Side-chain changes in a minibinder against an SMI1/KNR4 family protein

The target was an SMI1/KNR4 family protein from Alcanivorax: MDDLIDLLRERHQGALVALELPDEDRLVEIEEQLLISLPGEYKEFLLTTGDIICGSLEPATVTDDYAHNFLPELAAQAWSQGMPRSLIPVCQAEEGVYAIGQDGQIVFWVPGEGVNEDEDWSSIWQWAREVWLES

The starting binder had 76 residues: QSELEEKKESQIEQLEQLLEKKVEQLQRMYKSAKKRNKNNDDNEEMVESYRAFLIYRLIKYIFFLLRILVKILKMQ

This is the structural model for those sequences.
């Protein structure tokens, strides 16, 4: 856990791009826009890593309504494409969406195909270590 | 002043590279979506709606980079 965040910050590429960490009030505002509660591990992830830029993947952000990866807009798009309402985007990728379920599990959802049964992660932290850090 | 101008030019080039990479990424996403749906007429409208969403994301990204460009141009 702690060494993962240290590794992400070592690789942080924010010299030109500055992101901010949310606070808990902001997360409540986001939940109101989503009309679904964020899983506790996702909240912890956003509160501790939400200002980190690493690799080629850009996890959803909650602090800039105008960001191209603003979480409520990514969620609305994924849900309109048929992603189950119980899944919340963590990161848009080229072939699909990494999404978190209510139990904290991460899956890869592909429009038109559904959840990829060959790929899952037991937590967002496992996903960040195996996918985001290495991206 | 010469060092400052070189720094500004270097950072502007970095912004150009970021934009090029984003355009290429979004193009690949669109091509992938088309490929998944090319044999289904009912999905053609969905693919074009997705294209519109990707263009919208690109426009937001351009505005984001413009905010950074303004900061670069104002450097002392």
């Amino acid at each position: 856990m702690d060494d993962l965040i240290d590794l992400l910050r070592e690789r942080h590429q924010g010299a030109l791009v500055a992101l901010e960490l949310p606070d808990e009030d902001r997360l409540v505002e986001i939940e109101e826009q989503l009309l679904i509660s964020l899983p506790g591990e996702y909240k912890e992830f956003l509160l501790t890593t939400g200002d980190i830029i690493c690799g080629s993947l850009e996890p959803a952000t909650v602090t800039d309504d105008y960001a191209h990866n603003f979480l409520p807009e990514l969620a609305a798009q994924a849900w309109s494409q048929g992603m189950p309402r119980s899944l919340i985007p963590v990161c848009q990728a080229e072939e699909g969406v990494y999404a978190i379920g209510q139990d904290g599990q991460i899956v890869f959802w592909v429009p038109g195909e559904g959840v990829n049964e060959d790929e899952d992660w037991s937590s967002i932290w496992q996903w960040a270590r195996e996918v985001w850090l290495e991206s | 002043q010469s060092e400052l101008e070189e720094k500004k030019e270097s950072q502007i080039e970095q912004l150009e590279q970021l934009l090029e990479k984003k355009v290429e990424q979004l193009q690949r996403m669109y091509k992938s979506a088309k490929k998944r749906n090319k044999n289904n007429d009912d999905n053609e409208e969905m693919v074009e709606s997705y294209r519109a969403f990707l263009i919208y994301r690109l426009i937001k990204y351009i505005f984001f980079l413009l905010r950074i460009l303004v900061k670069i141009l104002k450097m002392q």

The structures and binding effects described here, however plausible, were computed rather than measured.

1. The reading on S32A+F64E was a gain in predicted affinity over the starting design. On the binder's second helix, F64 had rested against target V17, whereas E64 lay against target A67 and H68 and hydrogen-bonded to the backbone and side chain of H68. A carboxylate plausibly suited this loop's polar groups better than a phenyl ring. On the first helix, A32 gave up the serine's hydrogen bond to target E95. Neither change was tested alone, and both were carried forward as the template, the best design so far.

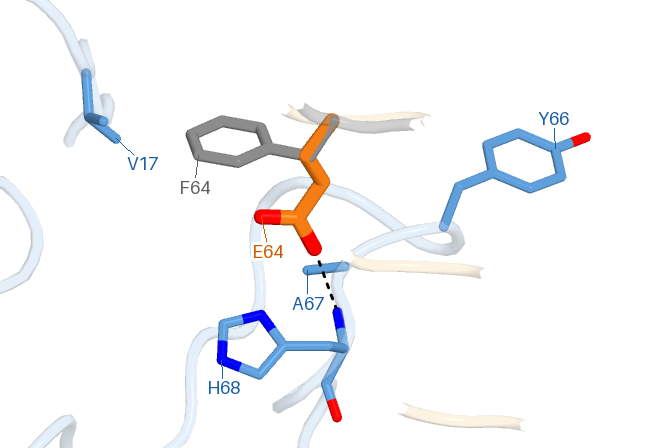
F64E beside target V17, Y66, A67 and H68, with the old side chain gray, the new one orange and target residues blue. These views use one predicted model apiece and draw its polar contacts as dashes; a bond that most other predictions lack is treated as absent in the text.

2. For the binder in complex with the target, L26Y+K60R was predicted to reduce affinity sharply. Binder K60 had hydrogen-bonded to the backbone of target D65 and A67 and formed a salt bridge with E73; R60 kept these and added the Y66 backbone. On the first helix, Y26 only grazed target H68. Binder K22 lost its hydrogen bond to H68, and binder Y56 its hold on E73. These mixed shifts did not clearly explain so large a loss.

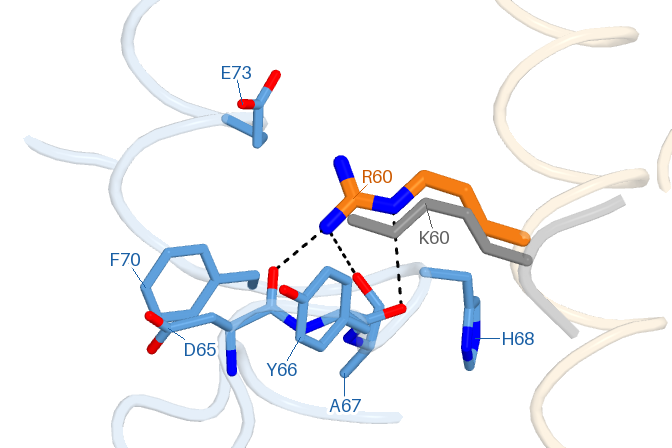
K60R among target D65, Y66, A67, H68 and E73.

3. With K60N+R67H in place, the binder was predicted to bind far more loosely. No reliable complex emerged, so only the former contacts could be interpreted. Binder K60 and R67, both on the second helix, had paired with target E73 and D64, respectively. A short, neutral asparagine and a mostly uncharged histidine probably complemented this acidic surface poorly.

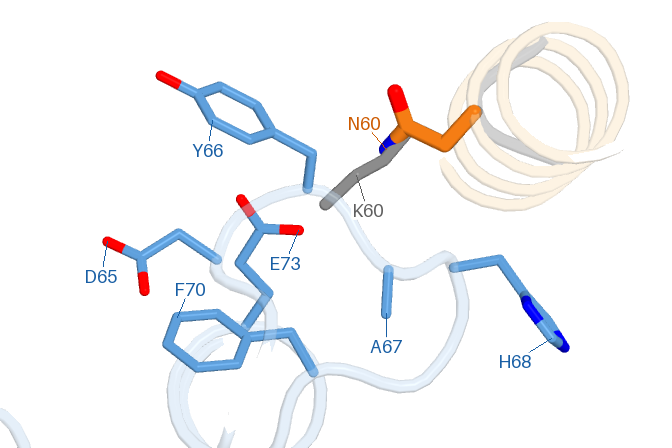
K60N laid onto the template's pose, near target D65, A67 and E73.

4. The verdict on A32S+K60R was a large loss in predicted affinity. Binder S32 recovered its hydrogen bond to target E95, and R60 again reached the backbone of target Y66. Binder R57 gained contact with target Q92, but R36 lost its bond to the target's E95 backbone and Y56 again drew away from target E73. The contacts did not settle which change was responsible.

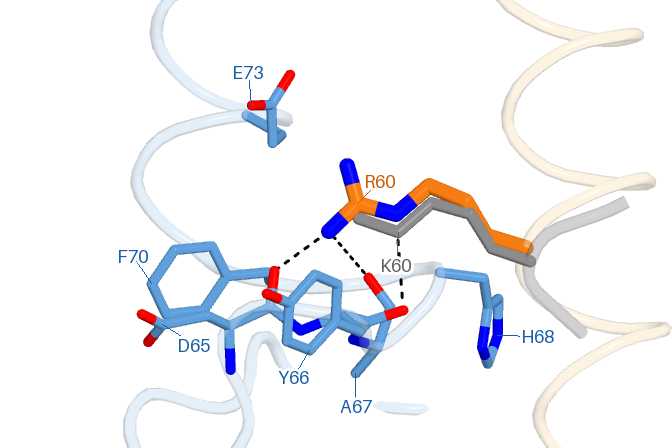
K60R with target Y66, A67, H68, F70 and E73.

5. In the modelled complex, E64R+R67D was strongly affinity-reducing. Both changes reversed a charge on the second helix, and the binder could not be placed with confidence. An aspartate at 67 would be expected to repel target D64, the arginine's former partner, while an arginine at 64 could not accept hydrogen bonds from target H68 as a glutamate could.

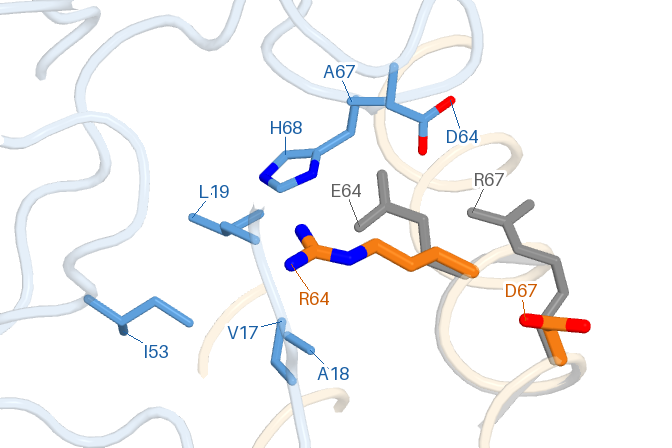
E64R+R67D overlaid on the template's pose, near target V17, D64, A67 and H68.

6. Once F53S+K60Y was introduced, predicted binding became much weaker. The candidate's arrangement on the target was uncertain. On the second helix, serine offered little of the surface that F53 had laid against target Q77, and tyrosine replaced the flexible cation that had engaged the target backbone at D65 and A67. Either loss could have contributed.

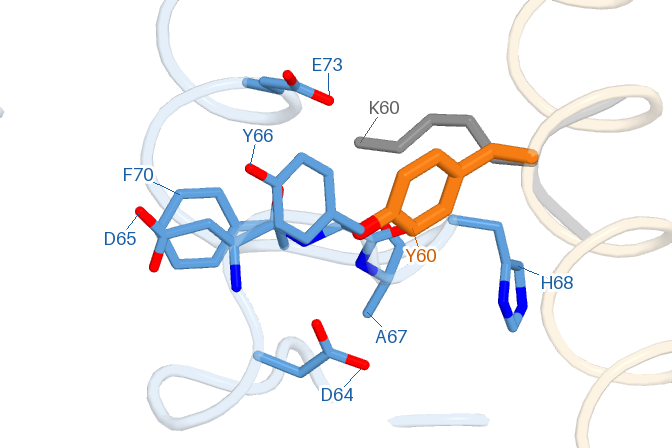
K60Y superimposed on the template's pose, beside target D65, Y66, A67 and E73.

7. The assessment of K60A+E64R was a steep fall in computed affinity. No dependable pose was obtained. Binder K60 and E64, one helical turn apart, had together gripped the target loop around A67 and H68. Alanine had no side-chain donor and arginine replaced an acceptor with a bulky donor, so both parts of that grip were probably disrupted.

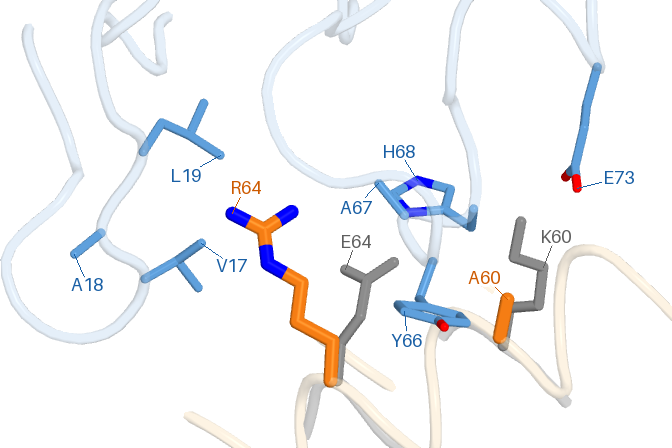
K60A+E64R laid onto the template's pose, with target Y66, A67, H68 and E73.

8. For the bound minibinder, L15M+E64D was predicted to lower affinity greatly. The new contacts could not be assigned reliably. Binder L15, on the first helix, had leaned on target L16. Methionine preserved its hydrophobic character, just as aspartate preserved the charge at 64, which suggested that shape or reach mattered. Aspartate, one methylene shorter, may have fallen short of target H68, although that change was not isolated.

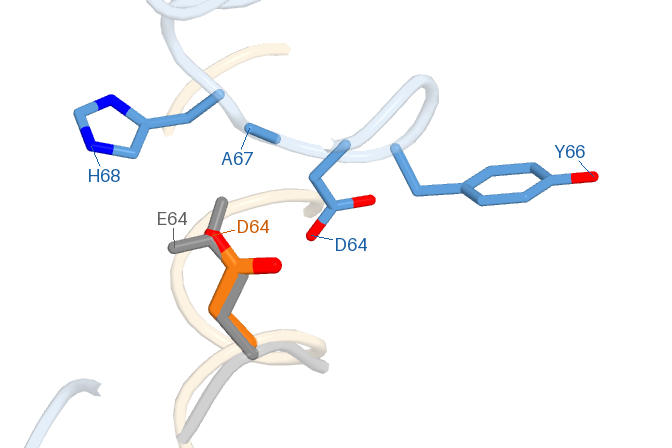
E64D near target D64, Y66, A67 and H68.

9. Carrying A32E+R57Y, the binder was expected to hold the target far more loosely. Its placement was unresolved. Binder A32 had lain at the edge of target E94 and E95, where another carboxylate could be repelled. On the second helix, R57 had hydrogen-bonded to the backbone of target H68, a contact that a rigid aromatic side chain might not reproduce.

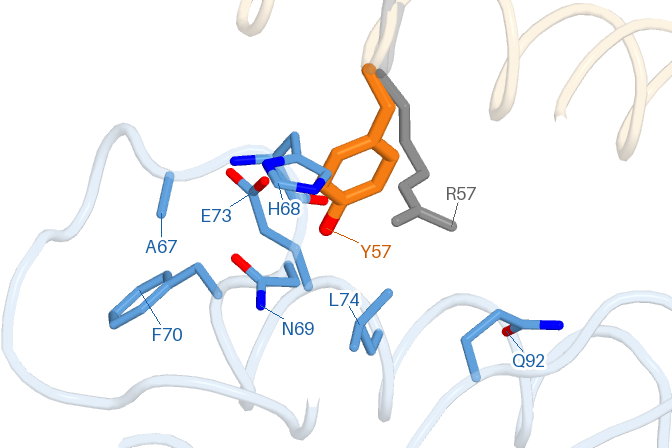
R57Y overlaid on the template's pose, among target H68, F70, L74 and Q92.

10. The reading on R28K+F53M was a large drop in predicted affinity. Although both changes were chemically mild, no trustworthy complex resulted. Binder R28, on the first helix, had lain against target E94 and formed a salt bridge with it, while binder F53 had met target Q77. Lysine and methionine each replaced a flat group with a flexible chain, which may have fitted less well.

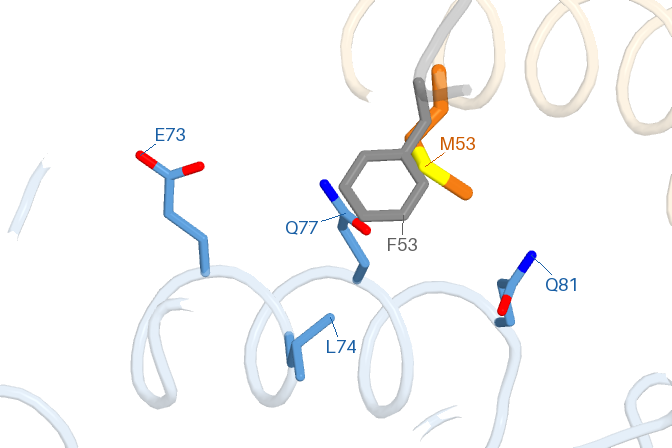
F53M beside target E73, L74, Q77 and Q81.

11. In complex with the target, Q14W+K22H was computed to be severely affinity-reducing. Both positions lay on the first helix, and the resulting pose was doubtful. Binder K22 had formed a salt bridge with target E58 and a hydrogen bond with H68, which a shorter, largely neutral histidine probably could not maintain together. Tryptophan may also have been too bulky where binder Q14 had touched target L16.

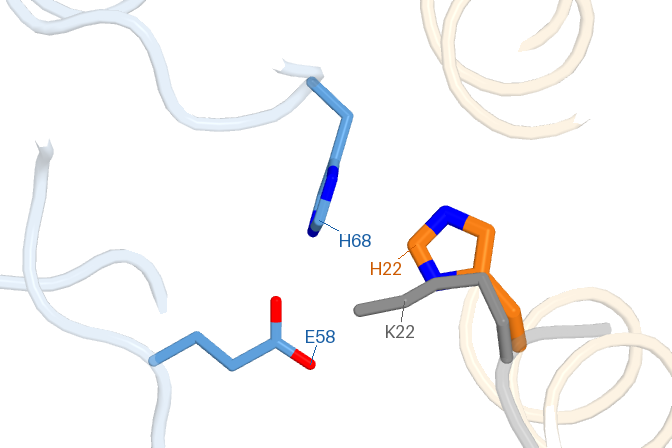
K22H with target E58 and H68.

12. With R57Q+K60R in place, the binder was predicted to bind more tightly. Binder Q57 kept the hydrogen bond to the backbone of target H68 and added one to Q92, consistent with an amide's ability to both donate and accept. R60 bonded to the target backbone at D65, Y66 and A67, but gave up the salt bridge to E73. Binder F53 gained contact with target L74, while binder Q25 and Y56 eased away from target E94 and E73. Since K60R had fared badly in candidates 2 and 4, its effect may have depended on the neighbouring residue 57, though neither change was isolated. This candidate became the template.

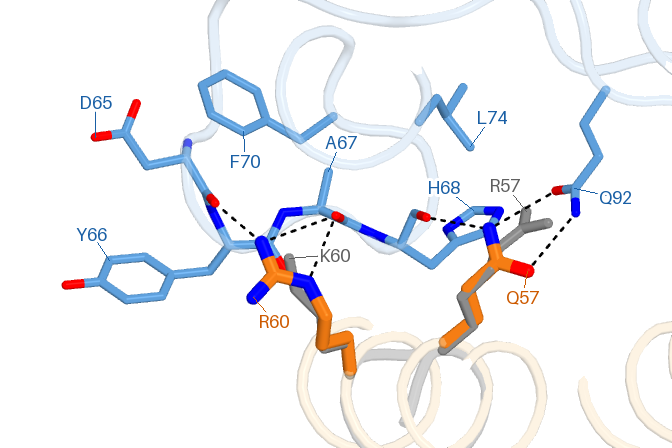
R57Q+K60R among target D65, Y66, A67, H68, L74 and Q92.

13. The verdict on R36L+N37M was a heavy loss of predicted affinity against the new template. Near the end of the first helix, R36 had formed a salt bridge with target E95, bonded to the E95 and P111 backbones, and lain along V110 and E113. L36 only brushed this patch, and M37 scarcely reached target P111. Binder Q57 also lost its bond to target Q92, and E64 its close packing against target H68. Removing the arginine's charge and donors was the likeliest explanation.

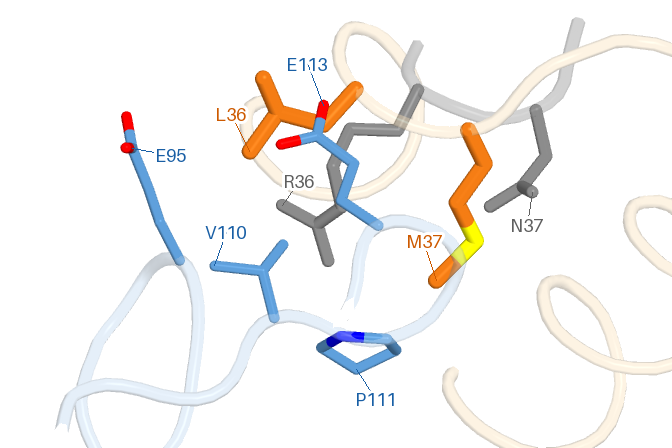
R36L+N37M beside target E95, V110, P111 and E113.

14. For the binder on its target, R36L+Y56K was predicted to diminish affinity greatly. No convincing pose was found. Leucine again lacked the polar groups with which R36 had held target E95 and P111. On the second helix, Y56 had only skimmed target E73; a lysine there could in principle pair with that glutamate, but any such benefit appeared insufficient.

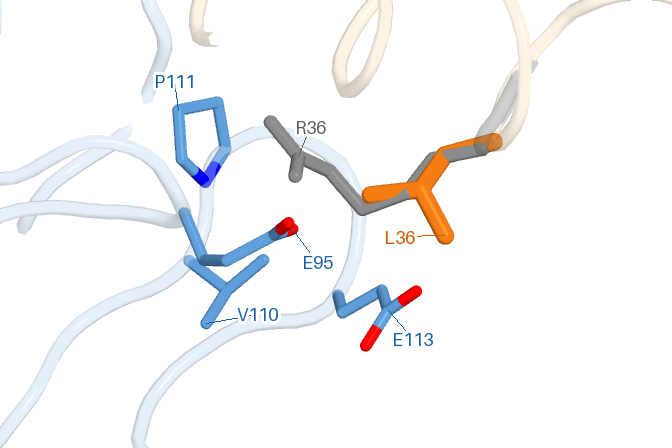
R36L laid onto the template's pose, near target E95, V110, P111 and E113.

15. Once R36Y+F53Y was introduced, modelled binding was far looser. The geometry of the complex remained uncertain. Tyrosine at 36 could donate a hydrogen bond but could not replace the salt bridge to target E95. At 53 it added a hydroxyl to a ring that had nestled against target L74 and Q77, possibly crowding that contact.

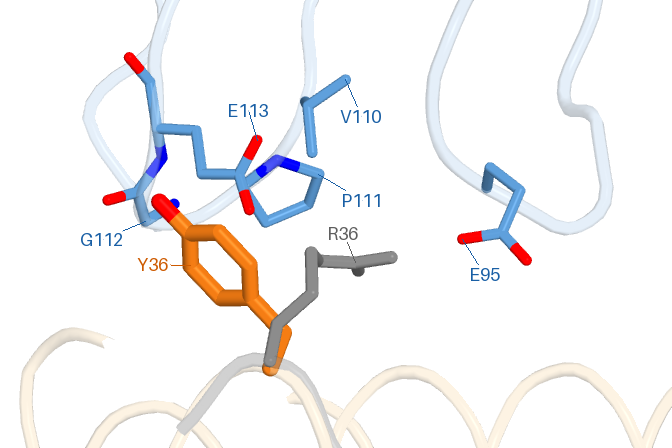
R36Y superimposed on the template's pose, with target E95, V110, P111 and E113.

16. The assessment of N37M+N40K was no real difference in predicted affinity. Neither asparagine had made steady contact with the target. Binder M37 now rested on target P111, K40 in the binder's loop hydrogen-bonded to the backbone of target G112, and binder Y50 met target Q81. These peripheral contacts perhaps only repaid the cost of ordering flexible side chains. The template was kept unchanged.

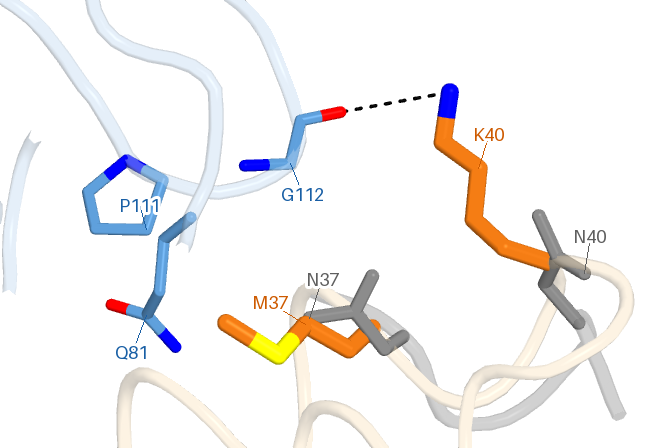
N37M+N40K with target Q81, P111 and G112.

The best design was candidate 12, which carried S32A+R57Q+K60R+F64E and was predicted to bind far better than the start, with a confidently modelled interface: QSELEEKKESQIEQLEQLLEKKVEQLQRMYKAAKKRNKNNDDNEEMVESYRAFLIYQLIRYIFELLRILVKILKMQ

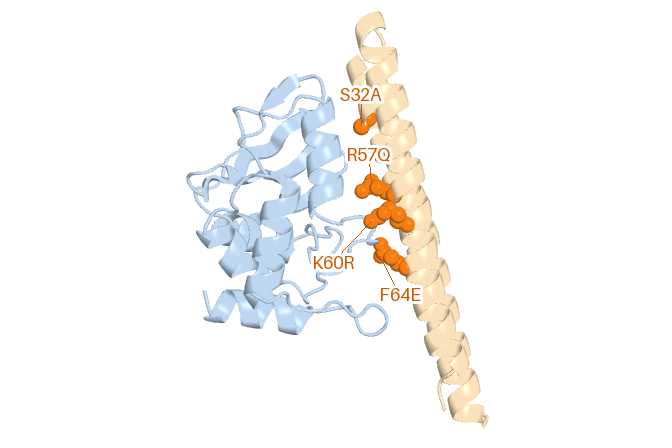
The final complex, with the target pale blue, the binder pale orange and side chains differing from the start as orange spheres.

Overall, the predictions favored a binder whose second helix met the target's D64 to H68 loop with polar side chains: glutamate at 64 for target H68, arginine at 67 for target D64, and a long cationic donor at 60 for the loop backbone. Lysine served at 60, and arginine was favored only alongside glutamine at 57. On the first helix, the preferred design kept K22, R28 and R36 opposite target E58, E94 and E95. Nonpolar packing came from binder L15 and I68 around target L16, M29 against target Q92 and E94, F53 against target L74 and Q77, and Y61 against target H68.

The predictions disfavored candidates that removed the positive charge at binder positions 22, 36, 60 or 67, shortened E64 or reversed its charge, replaced F53, or placed an acid at 32. Extra contacts from 37 and 40 brought no evident gain. Because all changes came in pairs, these preferences for individual positions remained inferences.